An arginine projects from a loop of this gammaproteobacterial aminopeptidase, next to a helical surface where small alanines and a glycine lie among larger, often charged side chains. That region is the site for our binder, an antibody Fv.

The target sequence is: MGVSQPAKFGEDWSDERVRGYLDRQPPAGDNADFHVLYTAYKHMRADDFARFLGYFLEAGRDIEARNADGQRLRDVIASHPQSAAFVQLLDDTAA

The starting binder is: VH: QVQLVQSGAEVKKPGASVKVSCKASGYTFTNYYIHWVRQAPGQRLEWMGDIYPGIGETGYNQKFKGRVTITRDTSASTAYMELSSLRSEDTAVYYCARALVLDFDSWGQGTLVTVSS VL: DIVMTQSPLSLPVTPGEPASISCRSRQSGPEIILRLALAWYLQKPGQSPQLLIYKASNRASGVPDRFSGSGSGTDFTLKISRVEAEDVGVYYCFQGLPGSTTFGGGTKLEIK

Folding the sequences together gives this model.
């Protein structure tokens, strides 16, 4: 299992590091798929996130997973600054 | 209308550095990646690196062995690519291109950099 | 390391006839993202490249419907149903995933 870190300046993420985000454990009571999506969103560039989403879906995970407030990741990040690329990826892969 | 306007042609000697600018307009600069792609005469397109201007994160093609540095000035909606320790094989047209995610949907006009003694 | 293999390298075509260009990716990854990341660019003589096809099969804005893209996994094809003089140039495939951010070698389409 890889250690959670921000992407280092000037380096592409390895496939192993990207896949490792699938194993992130939620706080008690949180939806695991939502937690993994949100954790990936916070730490990845959009192109790394695209590859992550591919593995996420390949593992049968739920891109529409909701947090305790009933929001999907797409709903949570829609108002975030610089989120447009991630929103587009979520839309493209949910179709 | 989306536009990417690059700085003018440069002539450099081996060992020097060059810094090419790419001024963006017609869209929210911080929401789109800026990529740098070069093309030596008669050769294929070659990806050099990118930047996500909102947070300044970059990615680089390791072929350049740390010779490339990509930066931006968000107040000027401008990205920059600097290539150091120039060699004759760095003679190429250098392009900037915009991508929301994966696809380069707008390209600059290109900047010819000639490296000759 | 060569990640994208493109064929043919040179493609002389009689106007009005079809053309087909192949692209093979050596990338591994989930099928949906390999397809979403696959794009075709056209560089007309003396011009910057322009996006032609994205997500393997979607035409970019303003691209005529005689252009079509297809494929999945590692094998992708660009087809032109009836070549016109304005189609001359070099066609590049590209798959923009980390670790494979490179262009194909190009296919020079010429009118014969």
């Amino acid at each position: 299992m890889g250690v959670s870190q921000p992407a280092k300046f000037g380096e592409d993420w390895s496939d192993e590091r990207v896949r490792g985000y699938l194993d992130r454990q939620p706080p008690a009571g949180d939806n695991a798929d939502f937690h993994v999506l949100y954790t990936a969103y916070k730490h990845m560039r959009a192109d790394d996130f695209a590859r992550f989403l591919g593995y996420f879906l390949e593992a049968g995970r739920d891109i529409e997973a909701r947090n305790a407030d009933g929001q999907r990741l797409r709903d949570v990040i829609a108002s975030h600054p610089q989120s447009a690329a991630f929103v587009q990826l979520l839309d493209d892969t949910a179709a | 209308q989306v536009q990417l306007v690059q700085s003018g042609a440069e002539v450099k000697k081996p060992g020097a550095s060059v810094k090419v600018s790419c001024k963006a307009s017609g869209y929210t600069f911080t929401n789109y990646y800026i990529h740098w792609v070069r093309q030596a005469p008669g050769q294929r397109l070659e990806w050099m690196g990118d930047i996500y201007p909102g947070i300044g994160e970059t990615g680089y093609n390791q072929k350049f062995k740390g010779r490339v540095t990509i930066t931006r000035d968000t107040s000027a909606s401008t990205a920059y690519m600097e290539l150091s320790s120039l060699r004759s094989e760095d003679t190429a047209v250098y392009y900037c291109a915009r991508a929301l995610v994966l696809d380069f949907d707008s390209w600059g006009q290109g900047t010819l950099v000639t490296v000759s003694s | 390391d060569i990640v994208m293999t493109q064929s043919p390298l040179s493609l002389p075509v009689t106007p009005g006839e079809p053309a087909s260009i192949s692209c093979r990716s050596r990338q591994s990854g989930p099928e949906i993202i390999l397809r979403l990341a696959l794009a075709w660019y056209l560089q007309k003589p003396g011009q910057s490249p322009q996006l032609l096809i994205y997500k393997a099969s979607n035409r970019a804005s303003g691209v005529p419907d005689r252009f079509s893209g297809s494929g999945s996994g590692t094998d992708f094809t660009l087809k032109i149903s009836r070549v016109e003089a304005e189609d001359v140039g070099v066609y590049y495939c590209f798959q923009g995933l980390p670790g494979s951010t490179t262009f194909g070698g190009g296919t020079k389409l010429e009118i014969k």

All structures and effects described here are computed predictions, plausible but unverified by experiment. Binder residues carry H: or L: for the heavy or light chain and are numbered sequentially along each, while target residues have no prefix. Each variant is made from, and compared with, the best design so far, called the parent sequence.

At the outset, the loop arginine, Arg45, forms a salt bridge with H:Asp50. In CDR-H3, H:Leu100 and H:Val101 cover the helix bearing Ala84, Ala85, Gln88 and Leu89. In CDR-L1, L:Pro30 rests on Gly54 and Tyr55, and L:Ile33 on Ala50. From CDR-L2, L:Lys55 pairs with Asp92.

For the variant with histidine in place of L:Ile33, binding to the target probably deteriorates sharply. Isoleucine gives the methyl group of Ala50 a nonpolar partner, whereas with histidine the model finds no reliable binding arrangement. A polar ring may be costly to bury here.

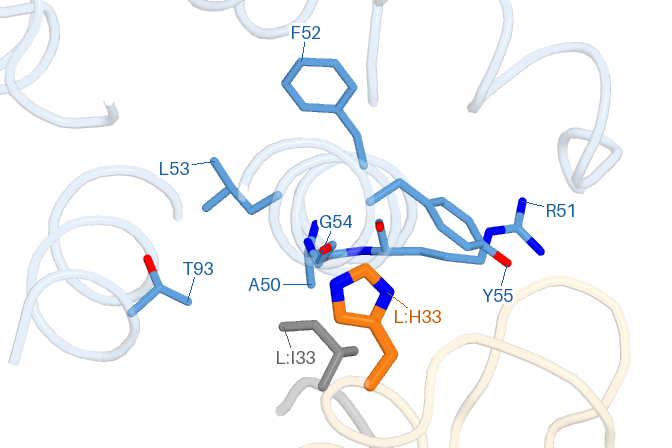
Histidine in place of L:Ile33, overlaid on the parent's pose near Ala50, Arg51 and Gly54, with the old side chain gray, the new one orange and target residues blue. In every panel, a dashed line is a polar contact in that particular model; the discussion ignores those that don't recur across predictions.

Within the binder, phenylalanine in place of L:Ile33 hardly alters the predicted affinity. The ring keeps the Ala50 contact and reaches Arg51, and H:Leu102 meets Asp47. In exchange, the H:Thr58 backbone loses its hydrogen bond to Arg45, and H:Val101 leaves Gln88. Gains and losses appear to cancel, and the parent sequence stays.

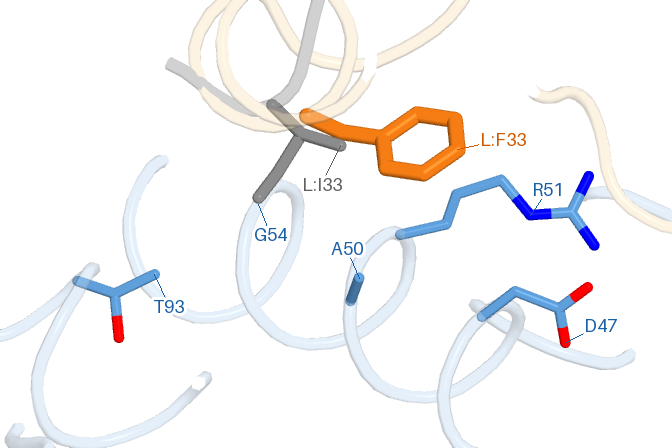
Phenylalanine in place of L:Ile33, with Asp47, Ala50 and Arg51.

Take the variant with isoleucine in place of H:Leu100 and glutamate in place of L:Gly99: it is predicted to bind far worse. The leucine lies against Ala84, Ala85 and Gln88, and the glycine grazes Asp12, but neither replacement can be placed with confidence. Glutamate might repel Asp12, or the branching of isoleucine might fit poorly; a paired change cannot tell us which.

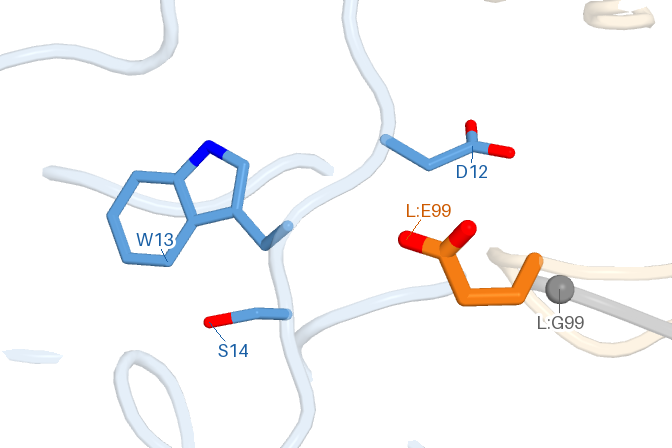
Glutamate in place of L:Gly99, overlaid on the parent's pose near Asp12, Trp13 and Ser14.

Proline in place of H:Leu102 yields a binder expected to grip the target much less firmly than the parent sequence. The leucine has no consistent target contact, so lost packing does not explain why the docking becomes uncertain. Proline restricts the backbone and removes an amide hydrogen, which could distort CDR-H3.

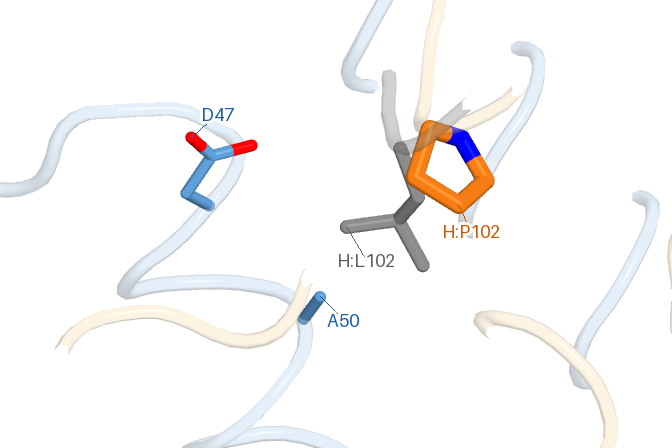
Proline in place of H:Leu102, with Asp47 and Ala50.

With phenylalanine in place of L:Ile33 and arginine in place of L:Pro98, predicted affinity improves over the parent sequence. Phenylalanine again spans Ala50 and Arg51. In CDR-L3, the proline's contacts with Asp12 and Asp47 give way to an arginine that hydrogen-bonds to the Gly10 backbone and lies against Gly10 and Arg45, despite the latter's like charge. The binder shifts: H:Gly56 and H:Thr58 form backbone hydrogen bonds with Lys8, and H:Glu57 meets Gly10, while H:Thr58 releases Arg45 and H:Val101 releases Gln88. Since phenylalanine alone is neutral, the arginine probably makes the difference, perhaps with its help. Both mutations are carried forward.

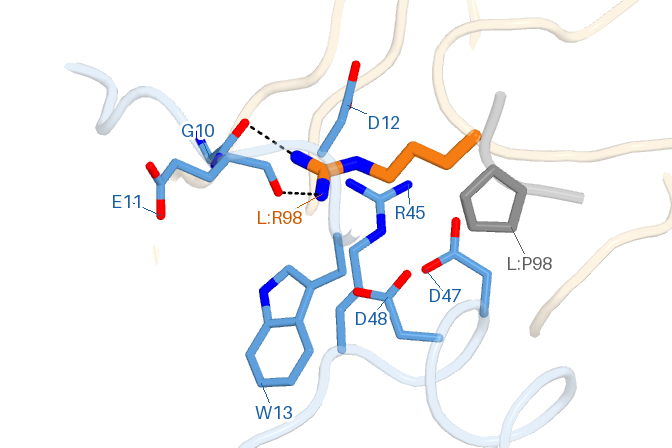
Arginine in place of L:Pro98, with Gly10, Asp12, Arg45 and Asp47.

Introducing tryptophan in place of H:Leu100 is predicted to lower binding greatly. Leucine's fit against Ala84, Ala85 and Gln88 is replaced by a complex too uncertain to interpret. In this parent sequence, the loop may be unable to accommodate the larger ring.

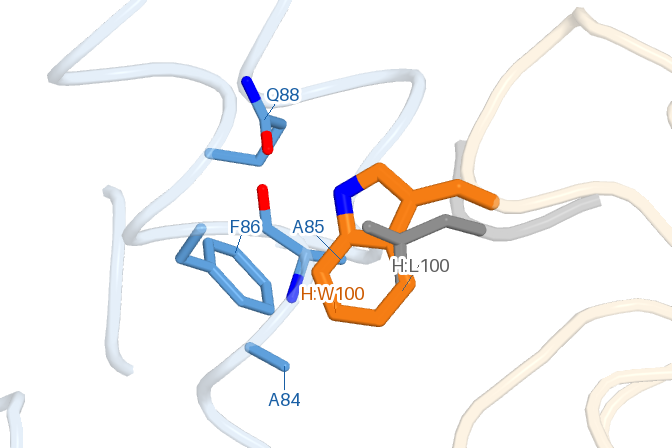
Tryptophan in place of H:Leu100, overlaid on the parent's pose near Ala84, Ala85 and Gln88.

For the variant with phenylalanine in place of L:Pro30, binding probably deteriorates severely. Proline nestles against Arg51, Gly54 and Tyr55, whereas the variant has no dependable pose. Because glycine has no side chain, a compact residue can approach this helix closely, and phenylalanine may spoil both that fit and the loop shape that proline imposes.

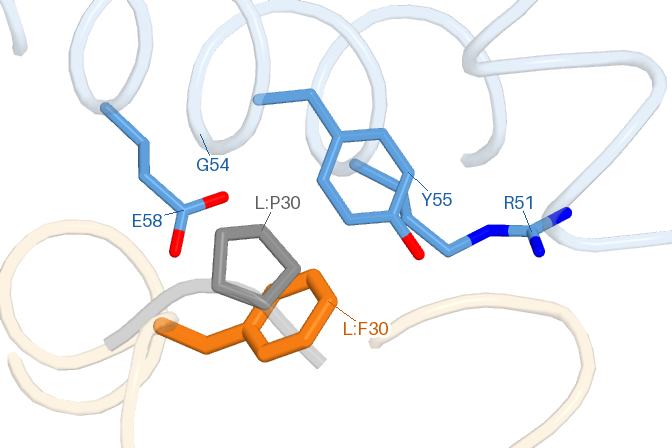
Phenylalanine in place of L:Pro30, with Arg51, Gly54, Tyr55 and Glu58.

Within the heavy chain, leucine in place of H:Tyr52 together with tryptophan in place of H:Leu100 greatly decreases the computed affinity. The tyrosine only brushes Gln82, and its replacement finds no lasting partner. Tryptophan keeps Ala84 and Ala85 but not Gln88. The binder also moves, losing the backbone hydrogen bonds to Lys8 and the contact of H:Glu57 with Gly10. That loosening of CDR-H2 may account for the drop.

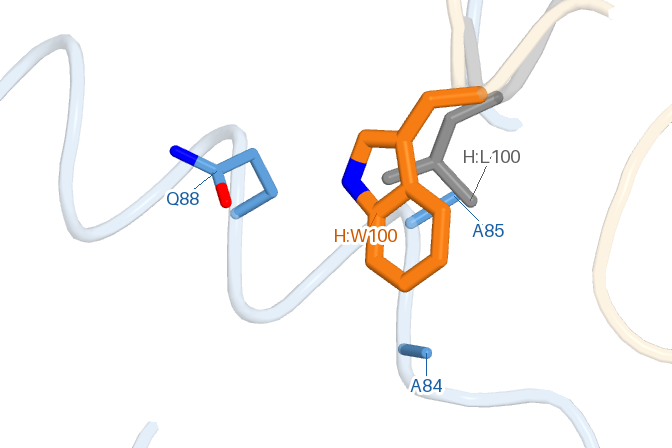
Tryptophan in place of H:Leu100, with Ala84, Ala85 and Gln88.

Consider tyrosine in place of H:Leu100 with phenylalanine in place of H:Val101: this variant is expected to bind far worse. The original pair covers the helix from Ala84 to Leu89, with valine on Ala85 and Leu89, but the model cannot settle the aromatic pair there. Adjacent rings may crowd the helix, although neither can be blamed alone.

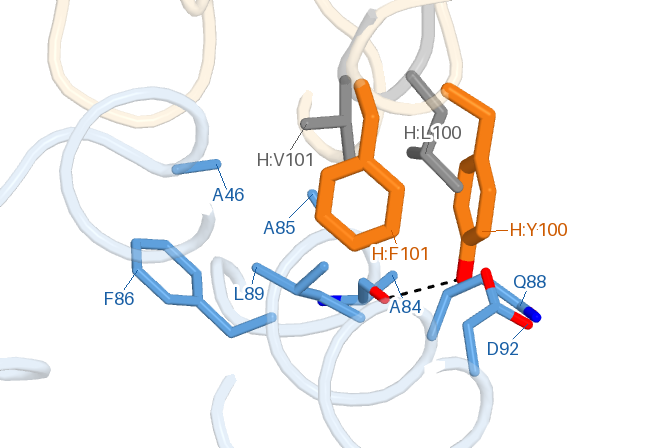
Tyrosine in place of H:Leu100 and phenylalanine in place of H:Val101, with Ala84, Ala85, Gln88 and Leu89.

Histidine in place of L:Pro30 yields a binder predicted to hold the target much less firmly. No trustworthy arrangement succeeds proline's contacts with Arg51, Gly54 and Tyr55. A polar ring fares like a nonpolar one, suggesting that size or backbone shape matters more here than polarity.

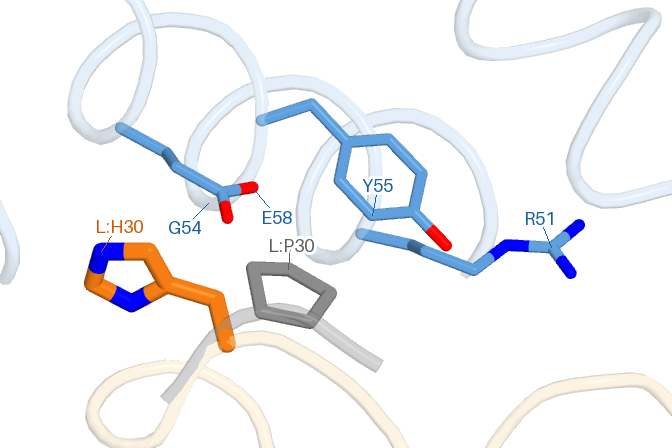
Histidine in place of L:Pro30, with Arg51, Gly54, Tyr55 and Glu58.

With leucine in place of H:Glu57, modelled affinity falls far below that of the parent sequence. The glutamate sits against Gly10, and without it the binder's position is unresolved. That contact alone does not explain so large an effect, though a negative charge may be useful near Lys8 and Arg45.

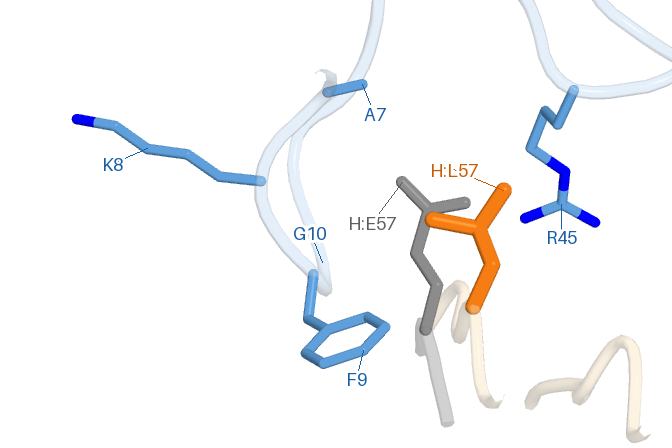
Leucine in place of H:Glu57, with Lys8, Gly10 and Arg45.

Introducing leucine in place of L:Phe33 and tyrosine in place of L:Arg98 is expected to lower binding drastically. In the parent, phenylalanine covers Ala50 and Arg51 while arginine bonds to the Gly10 backbone; the variant gives no convincing complex. Removing a positive charge near Asp12 and Asp47 is a plausible cause, but the leucine may contribute too.

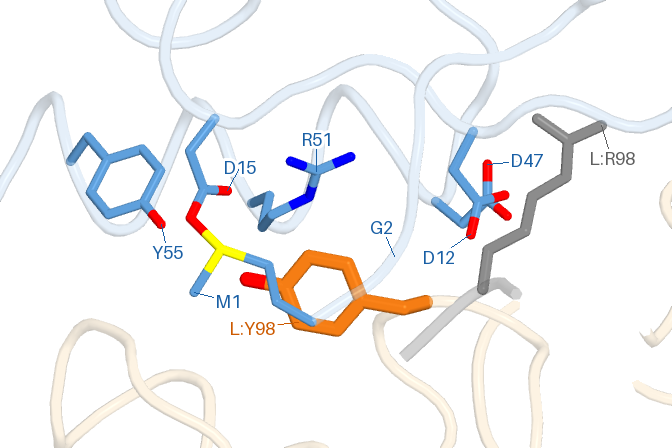
Tyrosine in place of L:Arg98, with Asp12, Asp15, Asp47 and Arg51.

For the variant with histidine in place of H:Asp103, binding probably improves. Neither side chain touches the target consistently. Elsewhere, L:Leu36 gains contact with Asp92 and H:Arg72 loses contact with Gln5, which hardly explains the result. The effect may be indirect, through the shape of CDR-H3 or the removal of a negative charge from a binder facing an acidic site. The histidine joins the parent sequence.

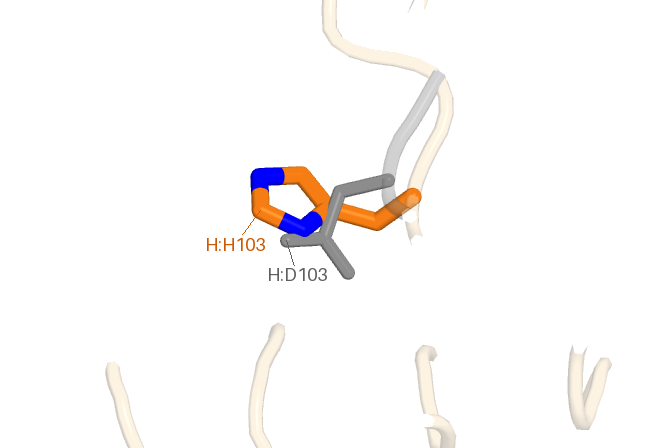
Histidine in place of H:Asp103, with no target residue near enough to draw.

Within the binder, serine in place of H:Gly59 and tryptophan in place of L:Pro30 sharply decrease the predicted affinity. The glycine just skims Arg45 and the proline sits on Arg51, Gly54 and Tyr55, while the variant cannot be docked reliably. This agrees with the other aromatic replacements of L:Pro30, although the serine's share is unknown.

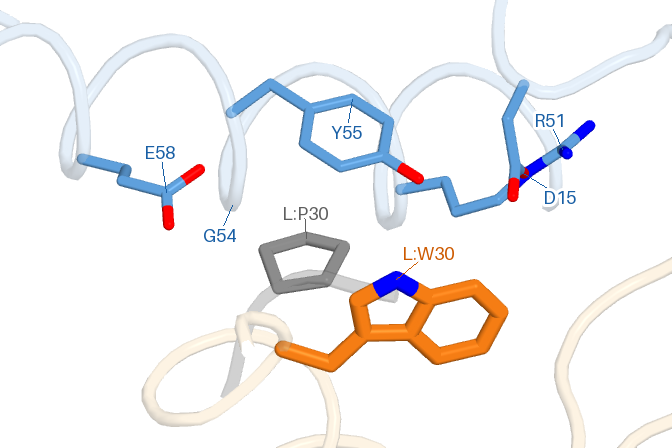
Tryptophan in place of L:Pro30, with Arg51, Gly54, Tyr55 and Glu58.

Now take tryptophan in place of H:Leu100 on the current parent sequence: it is predicted to bind better. The ring lies on Ala84 and Ala85, giving up leucine's contact with Gln88, and the binder repositions. H:Tyr52 hydrogen-bonds to Gln82, H:Leu102 reaches Ala50, and L:Arg98 gains a salt bridge with Asp48. Meanwhile Ala46 loses its hydrogen bond with H:Tyr33 and its packing with both H:Tyr33 and H:Val101. The mutation is kept.

Notice that the earlier parent, in which this same single mutation does so badly, differs only in having H:Asp103. Histidine there perhaps lets the loop present tryptophan differently. A mutation's effect depends on the sequence around it.

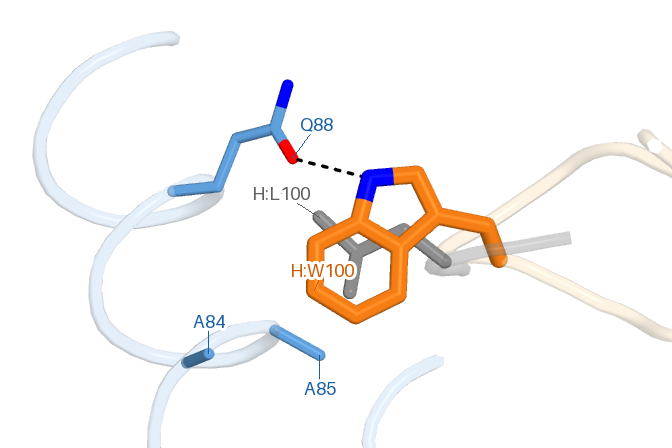
Tryptophan in place of H:Leu100, beside Ala84, Ala85 and Gln88.

Phenylalanine in place of H:Gly59 with leucine in place of L:Phe33 yields a binder expected to grip far less firmly. Where glycine grazes Gly10, the new ring makes only glancing contact with Gly10, Glu11 and Arg45. Leucine trades Ala50 and Arg51 for Leu53, Gly54, Leu57 and Thr93, and H:Leu102 meets Leu89. However, L:Arg98 loses its salt bridges to Asp12 and Asp47, merely resting on the latter, and H:Asp50 approaches the like-charged Asp47. Poorer charge pairing seems to outweigh the new packing, and either mutation could be responsible.

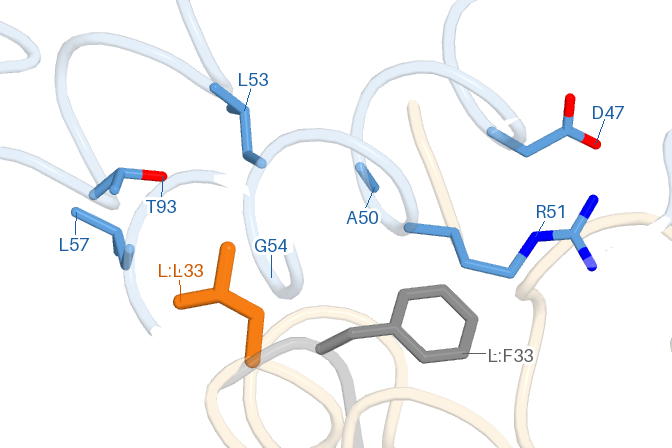
Leucine in place of L:Phe33, with Ala50, Arg51, Leu53, Gly54, Leu57 and Thr93.

The best design overall carries L:Phe33, L:Arg98, H:His103 and H:Trp100. Its interface is modelled with confidence, and it is predicted to bind far better than the starting binder.

Its sequence is: VH: QVQLVQSGAEVKKPGASVKVSCKASGYTFTNYYIHWVRQAPGQRLEWMGDIYPGIGETGYNQKFKGRVTITRDTSASTAYMELSSLRSEDTAVYYCARAWVLHFDSWGQGTLVTVSS VL: DIVMTQSPLSLPVTPGEPASISCRSRQSGPEIFLRLALAWYLQKPGQSPQLLIYKASNRASGVPDRFSGSGSGTDFTLKISRVEAEDVGVYYCFQGLRGSTTFGGGTKLEIK

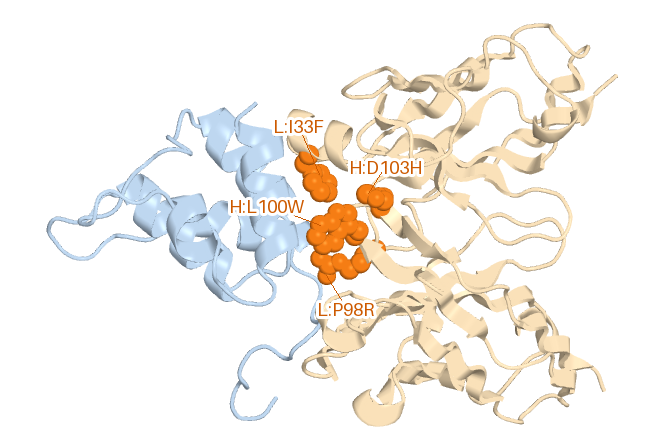
The whole final complex, with the target pale blue, the binder pale orange and the side chains that differ from the start as orange spheres.

Against this target, the predictions favor complementary charges around a nonpolar center. Arg45 pairs with an acid at H:Asp50 and rests against H:Tyr33, the acidic cluster of Asp12, Asp47 and Asp48 takes the long, positive L:Arg98, and Asp92 takes L:Lys55. Gln82 finds hydrogen-bonding partners in H:Asn31 and H:Tyr52. The helices suit hydrophobic side chains: compact L:Pro30 over Gly54, L:Phe33 on Ala50 and Arg51, H:Leu102 on Asp47 and Ala50, and H:Val101 on Ala85, Gln88 and Leu89. Over Ala84 and Ala85, H:Trp100 is preferred when accompanied by H:His103, but not by H:Asp103.

The predictions disfavor aromatic rings in place of L:Pro30, histidine at L:33, proline in place of H:Leu102 and leucine in place of H:Glu57. They also suggest avoiding extra packing that comes at the cost of the salt bridges made by L:Arg98.